Designing a minibinder against a phosphopantetheinyl transferase domain

The site posed a mixed chemical problem: backbone groups that needed hydrogen-bond partners, nonpolar side chains that needed covering, and charged residues around the rim. It belonged to a 4'-phosphopantetheinyl transferase domain-containing protein from Thalassospira alkalitolerans. Nothing was tested at the bench, and all structures and binding effects came from computation.

Target sequence: MLGDLGRRIWVGVDIETVREASGRSVVVCNGVRYCASISHSRDLVAVAISTRPGGMIGIDIEYRDPNRDIDALSRWLFDGDANGRDFYQGWCNYEAAFKATGQTDPVAQSQAEVIAIATMDEFSGSLARI

Starting binder, 71 residues: MIKKIEVDEIIIIGNKDDEEVFIRIAQEEKDKPEPGEYEIIAENGKYRAKYEIIDNNLYQTLEKIEEVEEQ

Modelled complex:
Amino acid sequence: MLGDLGRRIWVGVDIETVREASGRSVVVCNGVRYCASISHSRDLVAVAISTRPGGMIGIDIEYRDPNRDIDALSRWLFDGDANGRDFYQGWCNYEAAFKATGQTDPVAQSQAEVIAIATMDEFSGSLARI
Amino acid sequence: MIKKIEVDEIIIIGNKDDEEVFIRIAQEEKDKPEPGEYEIIAENGKYRAKYEIIDNNLYQTLEKIEEVEEQ
């Protein structure tokens, strides 16, 4: 079963996930620290690790539940202008930006670049970075 | 001479029960961002992986295809 695929064996590597006092996740591998962000939704997890020195990141994924009542939250998120907007993608953008910046204020959050990320069909996702 | 492509961020997506394995895979792959499909053998099973590079970010989508501890 290996003819068209690369193969890897995970052996003997000291990797530790550390939660700093600020609440931020950090991955330590062989003494090197990498900023990380983790998001769970339903049975899915997304992990982001920054390779940039001093990088700040946030990731968020959300199951797009067709039966959830999103009306009030969508109006809050889009400041009353929710018509035609994608709530789940917008919510992921907000949460990812919050994780990267530590801020709820839209002006403060604008310091982060937020991009949509590829996930599975039933999920939305966003990566925010500074 | 073949040089590895460096990426800005590594994003790995899969089942939440395997989160610890995903963190290890993501960190080990940071210097090997070749797109394609892979089979990865880990301590808790086998995974089928799809690697994509989008805007200098490496995306790894993992699906467990064999469990070691539960067979």

The binder's first strand paired with the target strand running from Val45 to Ile49, while its helix lay across neighbouring side chains. Each candidate carried swaps in the binder and was compared with the reference, the best design up to that point, initially the starting one.

Isoleucine 10 to phenylalanine with arginine 24 to methionine had a strongly detrimental predicted effect on affinity. Ile10, in the first strand, had made a backbone hydrogen bond with target Ile49 and touched target Thr51. Arg24, in the helix, had rested on target Trp10 and Ile15. The candidate could not be placed reliably, so the cost of the larger ring could not be separated from that of the lost charge.

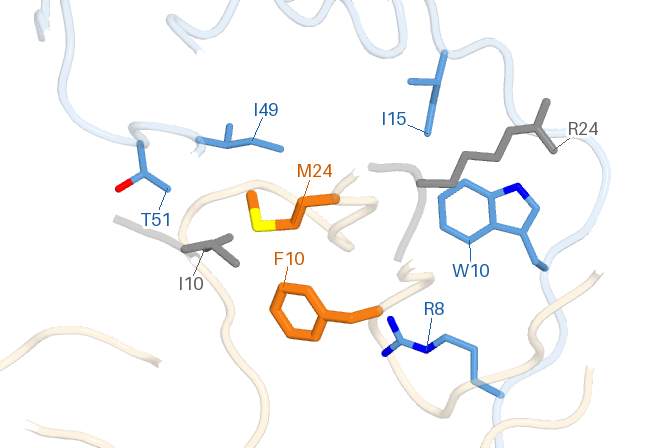
Isoleucine 10 to phenylalanine and arginine 24 to methionine, overlaid on the earlier pose near target Trp10, Ile15, Ile49 and Thr51, with old side chains gray, new ones orange and target residues blue. These views use one predicted model apiece and draw its polar contacts as dashes; only those that persist from model to model count as bonds in the text.

Isoleucine 12 to tyrosine with glutamate 28 to tyrosine produced looser modelled binding than the reference. Ile12 had met target Val47 through both backbone and side chain, and Glu28, in the helix, had leaned on target Trp10. No dependable binding arrangement emerged. Either bulky ring may have been hard to accommodate.

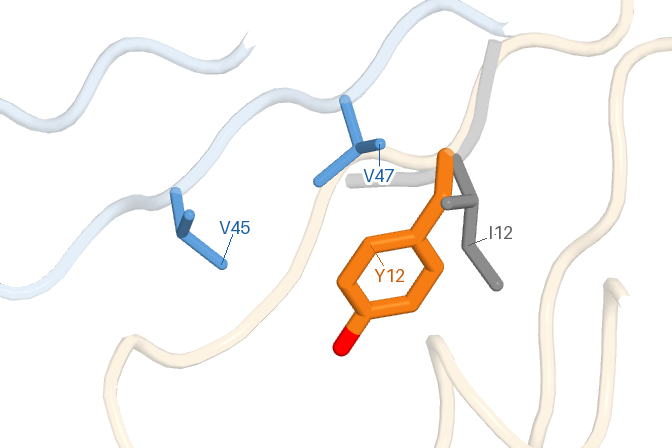
Isoleucine 12 to tyrosine beside target Val45 and Val47.

Isoleucine 41 to glutamate was predicted to stabilize the complex. In the second strand, Ile41 had lain against target Arg7 and made a backbone hydrogen bond with target Arg8, whereas the glutamate only grazed target Gly6, Arg7 and Trp10. No salt bridge appeared despite the nearby arginines, and the contacts did not explain the gain. This candidate became the reference.

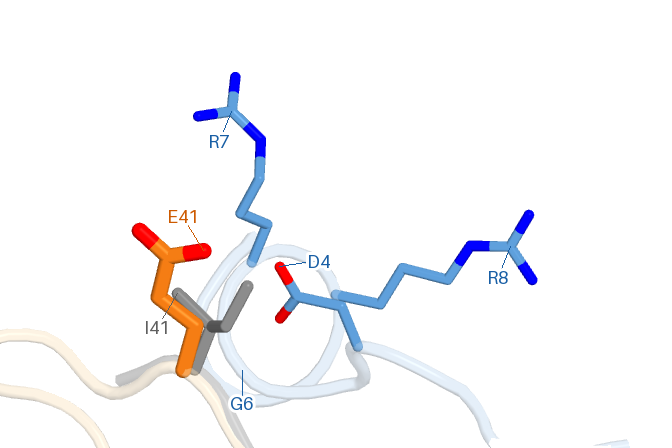
Isoleucine 41 to glutamate near target Gly6, Arg7 and Arg8.

For glutamate 19 to tyrosine with tyrosine 59 to phenylalanine, the expected effect on affinity was severely detrimental. Glu19, in the helix, had hydrogen-bonded to target His40 and lain against target Ile38 and Val45. Tyr59, in the fourth strand, had touched target Ile117. The candidate found no credible placement. Losing the carboxylate beside the histidine was a plausible cause, although the missing hydroxyl at 59 could also have mattered.

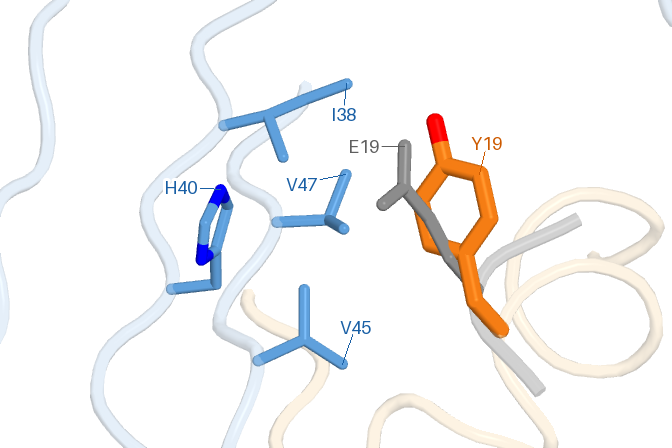
Glutamate 19 to tyrosine near target Ile38, His40 and Val45.

Glutamate 28 to arginine with isoleucine 40 to arginine gave much looser predicted binding. In the reference, Glu28 touched target Ile9, and Ile40, in the second strand, had no lasting contact with the target. The complex could not be modelled with confidence. Added positive charge may have been unwelcome near target Arg7 and Arg8, or the swap at 40 may have disturbed the binder's own fold.

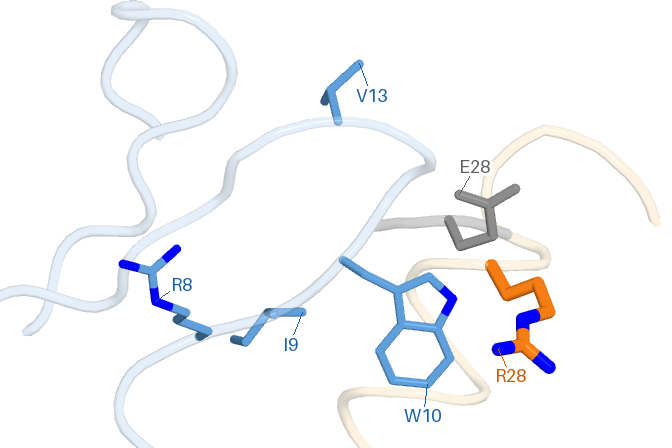
Glutamate 28 to arginine near target Arg8, Ile9 and Trp10.

Lysine 16 to arginine with threonine 61 to tyrosine stabilized the computed complex. In the loop after the first strand, Arg16 kept the lysine's hydrogen bonds to the backbone of target Arg42 and Asp43 and its packing against target Asp43 and Val45, and also reached target His40. In the fourth strand, Thr61 had only brushed target Met120, but Tyr61 settled against target Ala118 and hydrogen-bonded to its backbone. The larger side chains apparently spanned gaps that the old ones had left. Their shares of the gain were unknown, and both were carried into the new reference.

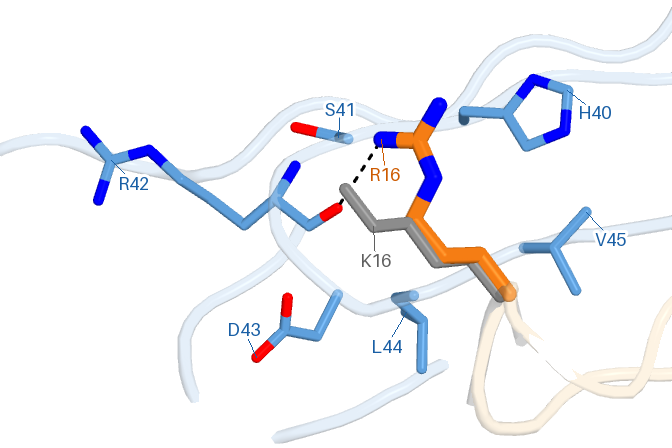
Lysine 16 to arginine near target His40, Arg42, Asp43 and Val45.

The predicted effect of arginine 16 to serine with arginine 24 to alanine was a large loss of affinity. Arg16 had engaged the target's turn around Arg42 and Asp43, and Arg24 had covered target Trp10 and Ile15. No trustworthy pose was obtained. Such short replacements probably could not reach the same surfaces, though either might have been responsible.

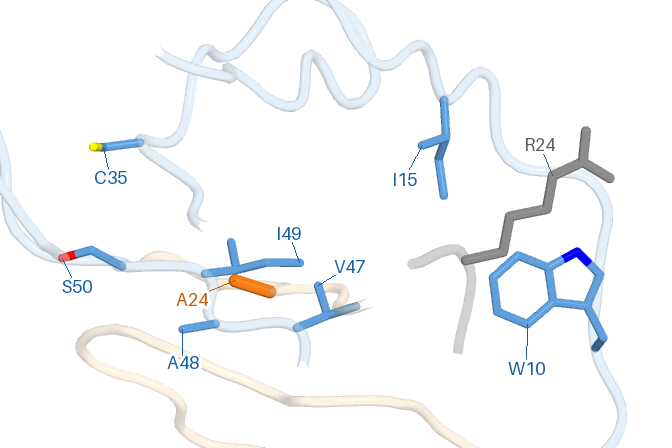
Arginine 24 to alanine, overlaid on the earlier pose near target Trp10 and Ile15.

Arginine 24 to lysine with glutamine 27 to methionine produced tighter modelled binding. Lys24 stayed on target Ile15 but let go of target Trp10. One helical turn along, Met27 retained the glutamine's contacts with target Ile15, Cys29 and Tyr34 and added target Val27 and Ile49. A flexible, nonpolar side chain should suit that oily patch better than an amide, which made methionine the likelier contributor, though it was not tried alone. The pair joined the reference.

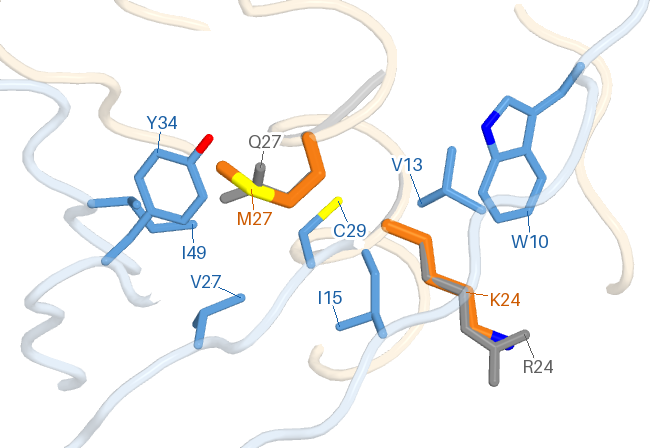
Glutamine 27 to methionine and arginine 24 to lysine near target Trp10, Ile15, Val27, Cys29, Tyr34 and Ile49.

Phenylalanine 22 to tyrosine with valine 68 to leucine was computed to destabilize the complex greatly. Phe22, in the helix, had rested on target Val45, but the tyrosine held no stable contact. Position 68, in the tail, engaged the target in neither form. The binder shifted, and its Glu9 lost a hydrogen bond to target Ser50 along with packing against target Ser50 and Arg52.

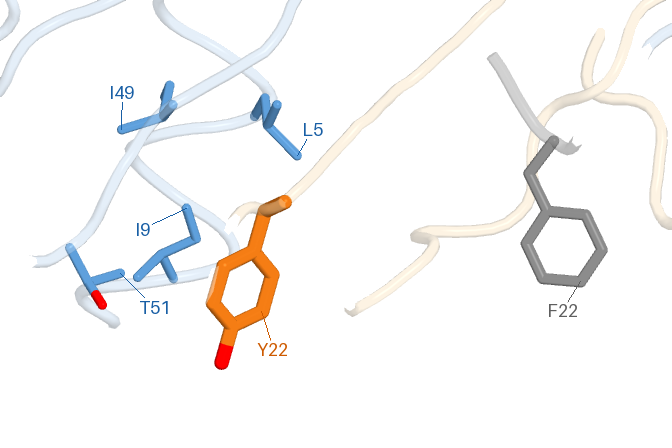
Phenylalanine 22 to tyrosine, with the old binder laid onto the new pose, near target Leu5, Ile9, Ile49 and Thr51.

For phenylalanine 22 to tyrosine with lysine 32 to isoleucine, the modelled effect on affinity was sharply detrimental. Lys32, in the loop after the helix, had made no persistent contact with the target. This time the binder had no convincing placement at all, and suspicion fell on the swap shared with the previous candidate, at the ring facing target Val45.

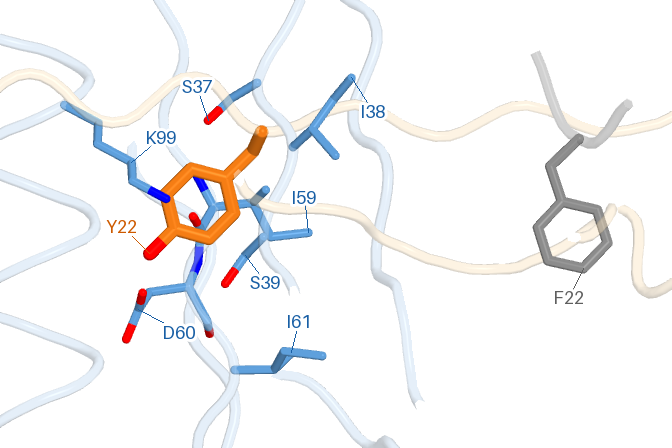
Phenylalanine 22 to tyrosine, overlaid on the earlier pose, with target Ser37, Ile38, Ser39 and Ile59.

Glutamate 9 to isoleucine with glycine 14 to alanine, both in the first strand, gave looser predicted binding. Glu9 had formed salt bridges with target Arg52 and Arg129 and a hydrogen bond with target Ser50. Isoleucine could do neither, and kept only the packing against target Leu127 and Arg129. Ala14 preserved the backbone bond to target Val45, although binder Arg16 slipped off that valine. The lost carboxylate seemed the likelier cause, and a new salt bridge from binder Asp8 to target Arg52 did not rescue the candidate.

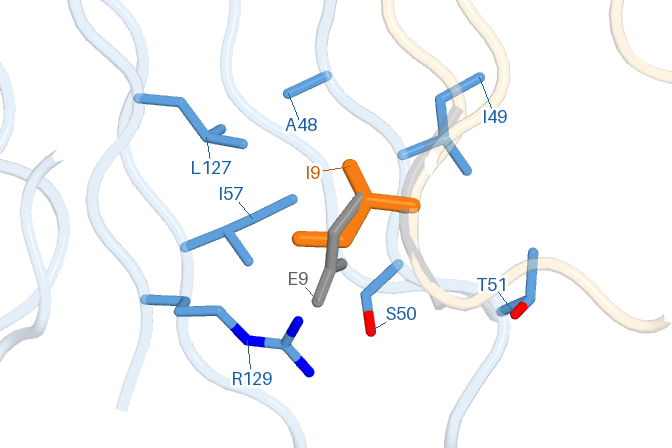
Glutamate 9 to isoleucine near target Ser50, Ile57, Leu127 and Arg129.

Isoleucine 12 to leucine with glutamine 60 to valine was expected to destabilize the complex. Leu12 kept the backbone bond to target Val47 and added side-chain packing there, which Ile12 lacked in this reference. Binder Phe22 also reached that valine. Position 60, in the fourth strand, stayed clear of the target, but the adjacent Tyr61 stopped packing against target Ala118. That loss, or leucine's weaker preference for strands, may have outweighed the additions.

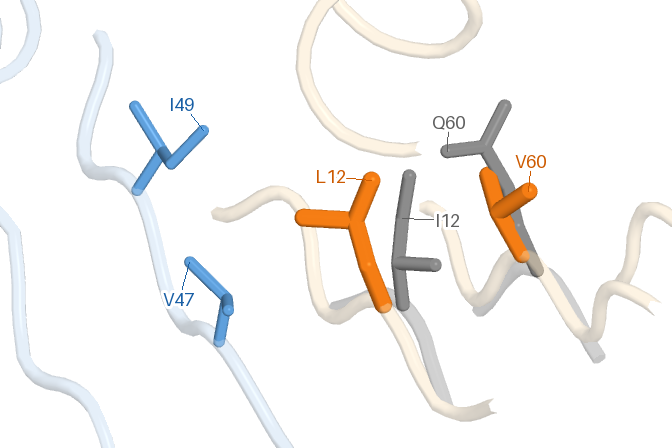
Isoleucine 12 to leucine and glutamine 60 to valine, with target Val47 and Ile49.

Phenylalanine 22 to tyrosine on its own had a strongly detrimental predicted effect on affinity. The ring had lain on target Val45, and with a hydroxyl added no reliable pose remained. This swap was therefore enough to account for both earlier losses that included it. The hydroxyl probably lacked room or a polar partner in these nonpolar surroundings.

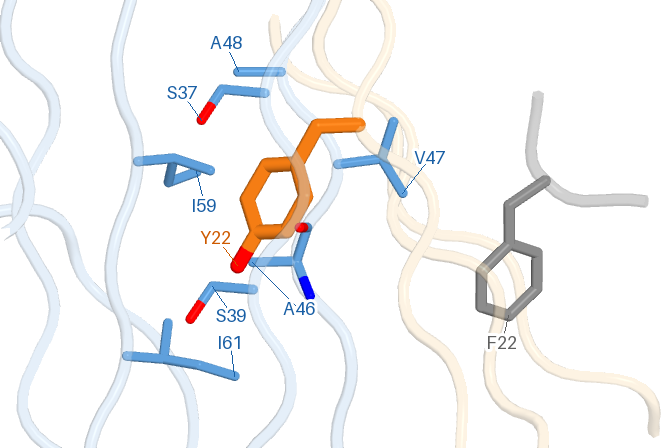
Phenylalanine 22 to tyrosine, overlaid on the earlier pose, with target Ser37, Ala46, Val47 and Ala48.

Glutamate 9 to tryptophan with isoleucine 12 to tyrosine produced far looser computed binding. Trp9 touched target Ile57 and Arg129, but the glutamate's salt bridges and its bond to target Ser50 were gone. Tyr12 kept its backbone pairing and lay against target Val47, while binder Tyr61 lost its hold on target Ala118. Binder Asp8 again picked up target Arg52. As with isoleucine at 9, nonpolar contact seemed a poor substitute for charge, though Tyr12 may have shared the blame.

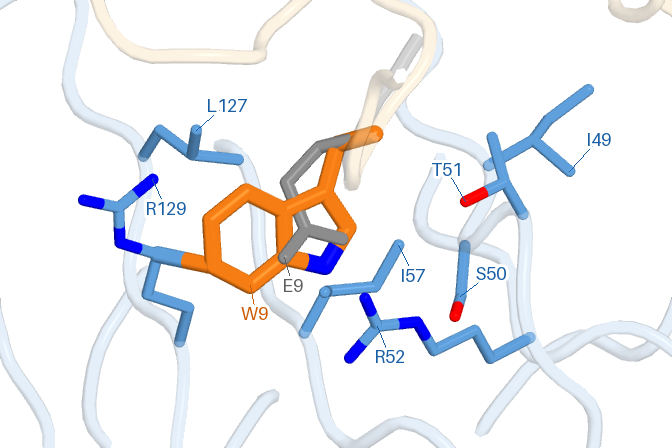
Glutamate 9 to tryptophan near target Ser50, Arg52, Ile57 and Arg129.

Isoleucine 13 to valine with glutamate 28 to methionine left the modelled complex about as stable as before. The shorter Val13, in the first strand, kept target Leu44 and Ala46 but no longer reached target Thr119. Met28 packed against target Ile9 and Trp10, where the glutamate had only skimmed target Trp10 and Val13. Binder Ile11 and Ile23 also lost some packing. Gains and losses may have cancelled, and the reference was kept.

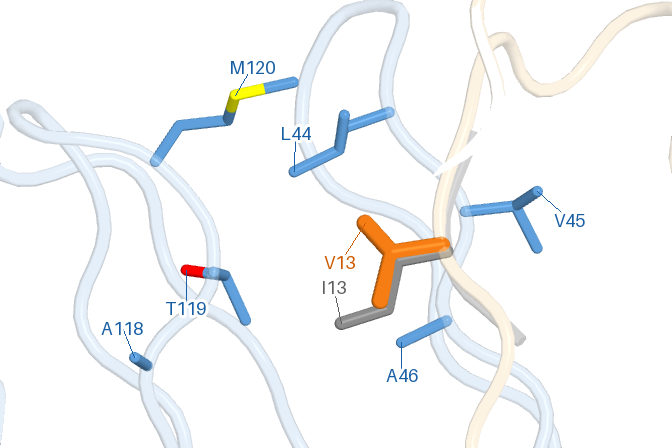
Isoleucine 13 to valine near target Leu44, Ala46 and Thr119.

For glutamate 28 to tyrosine with glutamate 37 to valine, the expected effect on affinity was heavily detrimental. Tyr28 leaned on target Val13, and Val37, in the second strand, gave up a faint contact with target Asp4 and Leu5. Farther away, binder Arg16 lost its bond to the backbone of target Arg42, and binder Ile23 and Lys30 came off target Ile15 and Tyr34, respectively. The rigid ring may have nudged the helix out of place, but its effect was not isolated.

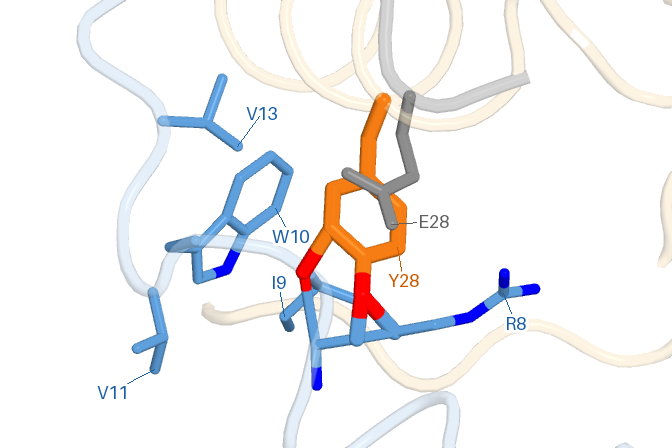
Glutamate 28 to tyrosine near target Ile9, Trp10 and Val13.

Glutamate 37 to serine with glutamate 41 to leucine produced roughly equivalent predicted binding, and the reference stayed. Before and after, position 37 lightly touched target Asp4 and Leu5, and position 41 skirted the target from Arg7 to Trp10. Neither charge appeared essential, which suggested that the earlier gain at 41 owed more to removing isoleucine than to adding an acid.

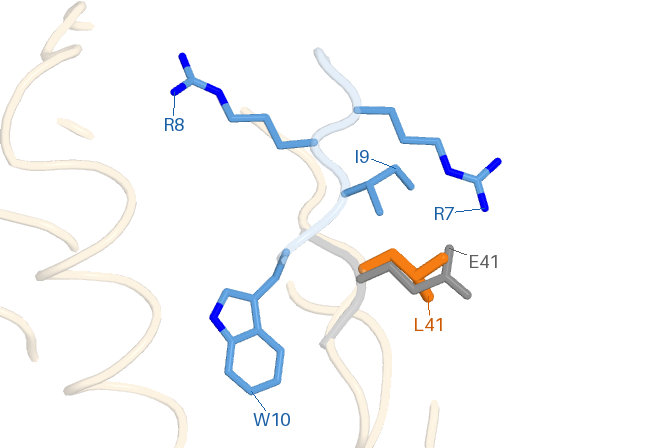
Glutamate 41 to leucine near target Arg7, Arg8, Ile9 and Trp10.

The best design overall carried isoleucine 41 to glutamate, lysine 16 to arginine, threonine 61 to tyrosine, arginine 24 to lysine and glutamine 27 to methionine. It was predicted to bind far better than the starting design, with a confidently modelled interface.

Its sequence: MIKKIEVDEIIIIGNRDDEEVFIKIAMEEKDKPEPGEYEIEAENGKYRAKYEIIDNNLYQYLEKIEEVEEQ

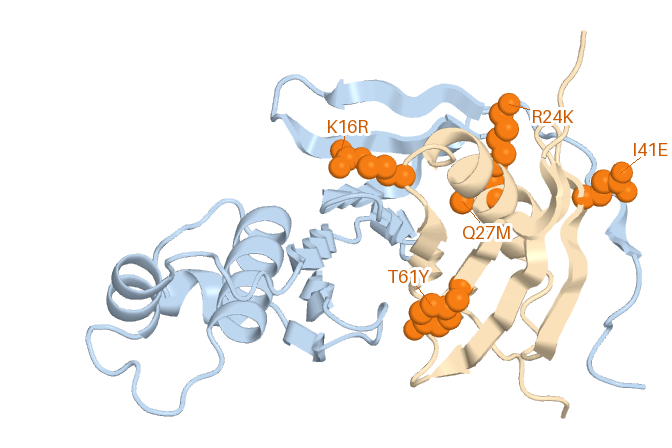
The whole final complex, with the target pale blue, the binder pale orange and the side chains that differed from the start as orange spheres.

Taken together, the predictions favored a binder strand paired through its backbone with target Val45, Val47, Ile49 and Thr51, with polar anchors at both ends. At one end, binder Glu9 met target Ser50, Arg52 and Arg129. At the other, binder Arg16 and Glu19 engaged the target from His40 to Asp43. Between them, the favored helix presented nonpolar side chains: Phe22 on target Val45, Ile23 on target Ile15, Val27 and Val47, and Met27 in the patch around target Cys29, Tyr34 and Ile49. The best design also kept a long side chain at 24, over target Ile15, and a tyrosine at 61 that reached the backbone of target Ala118. Binder positions 37 and 41 appeared more forgiving, although isoleucine at 41 fared worse than glutamate.

The clearest thing to avoid was tyrosine at binder position 22. The predictions also went against candidates with nonpolar residues at 9, phenylalanine at 10, leucine or tyrosine at 12, tyrosine at 19, short side chains at 16 and 24, or tyrosine or arginine at 28. Those swaps were only ever tried in pairs, so each warning was less certain.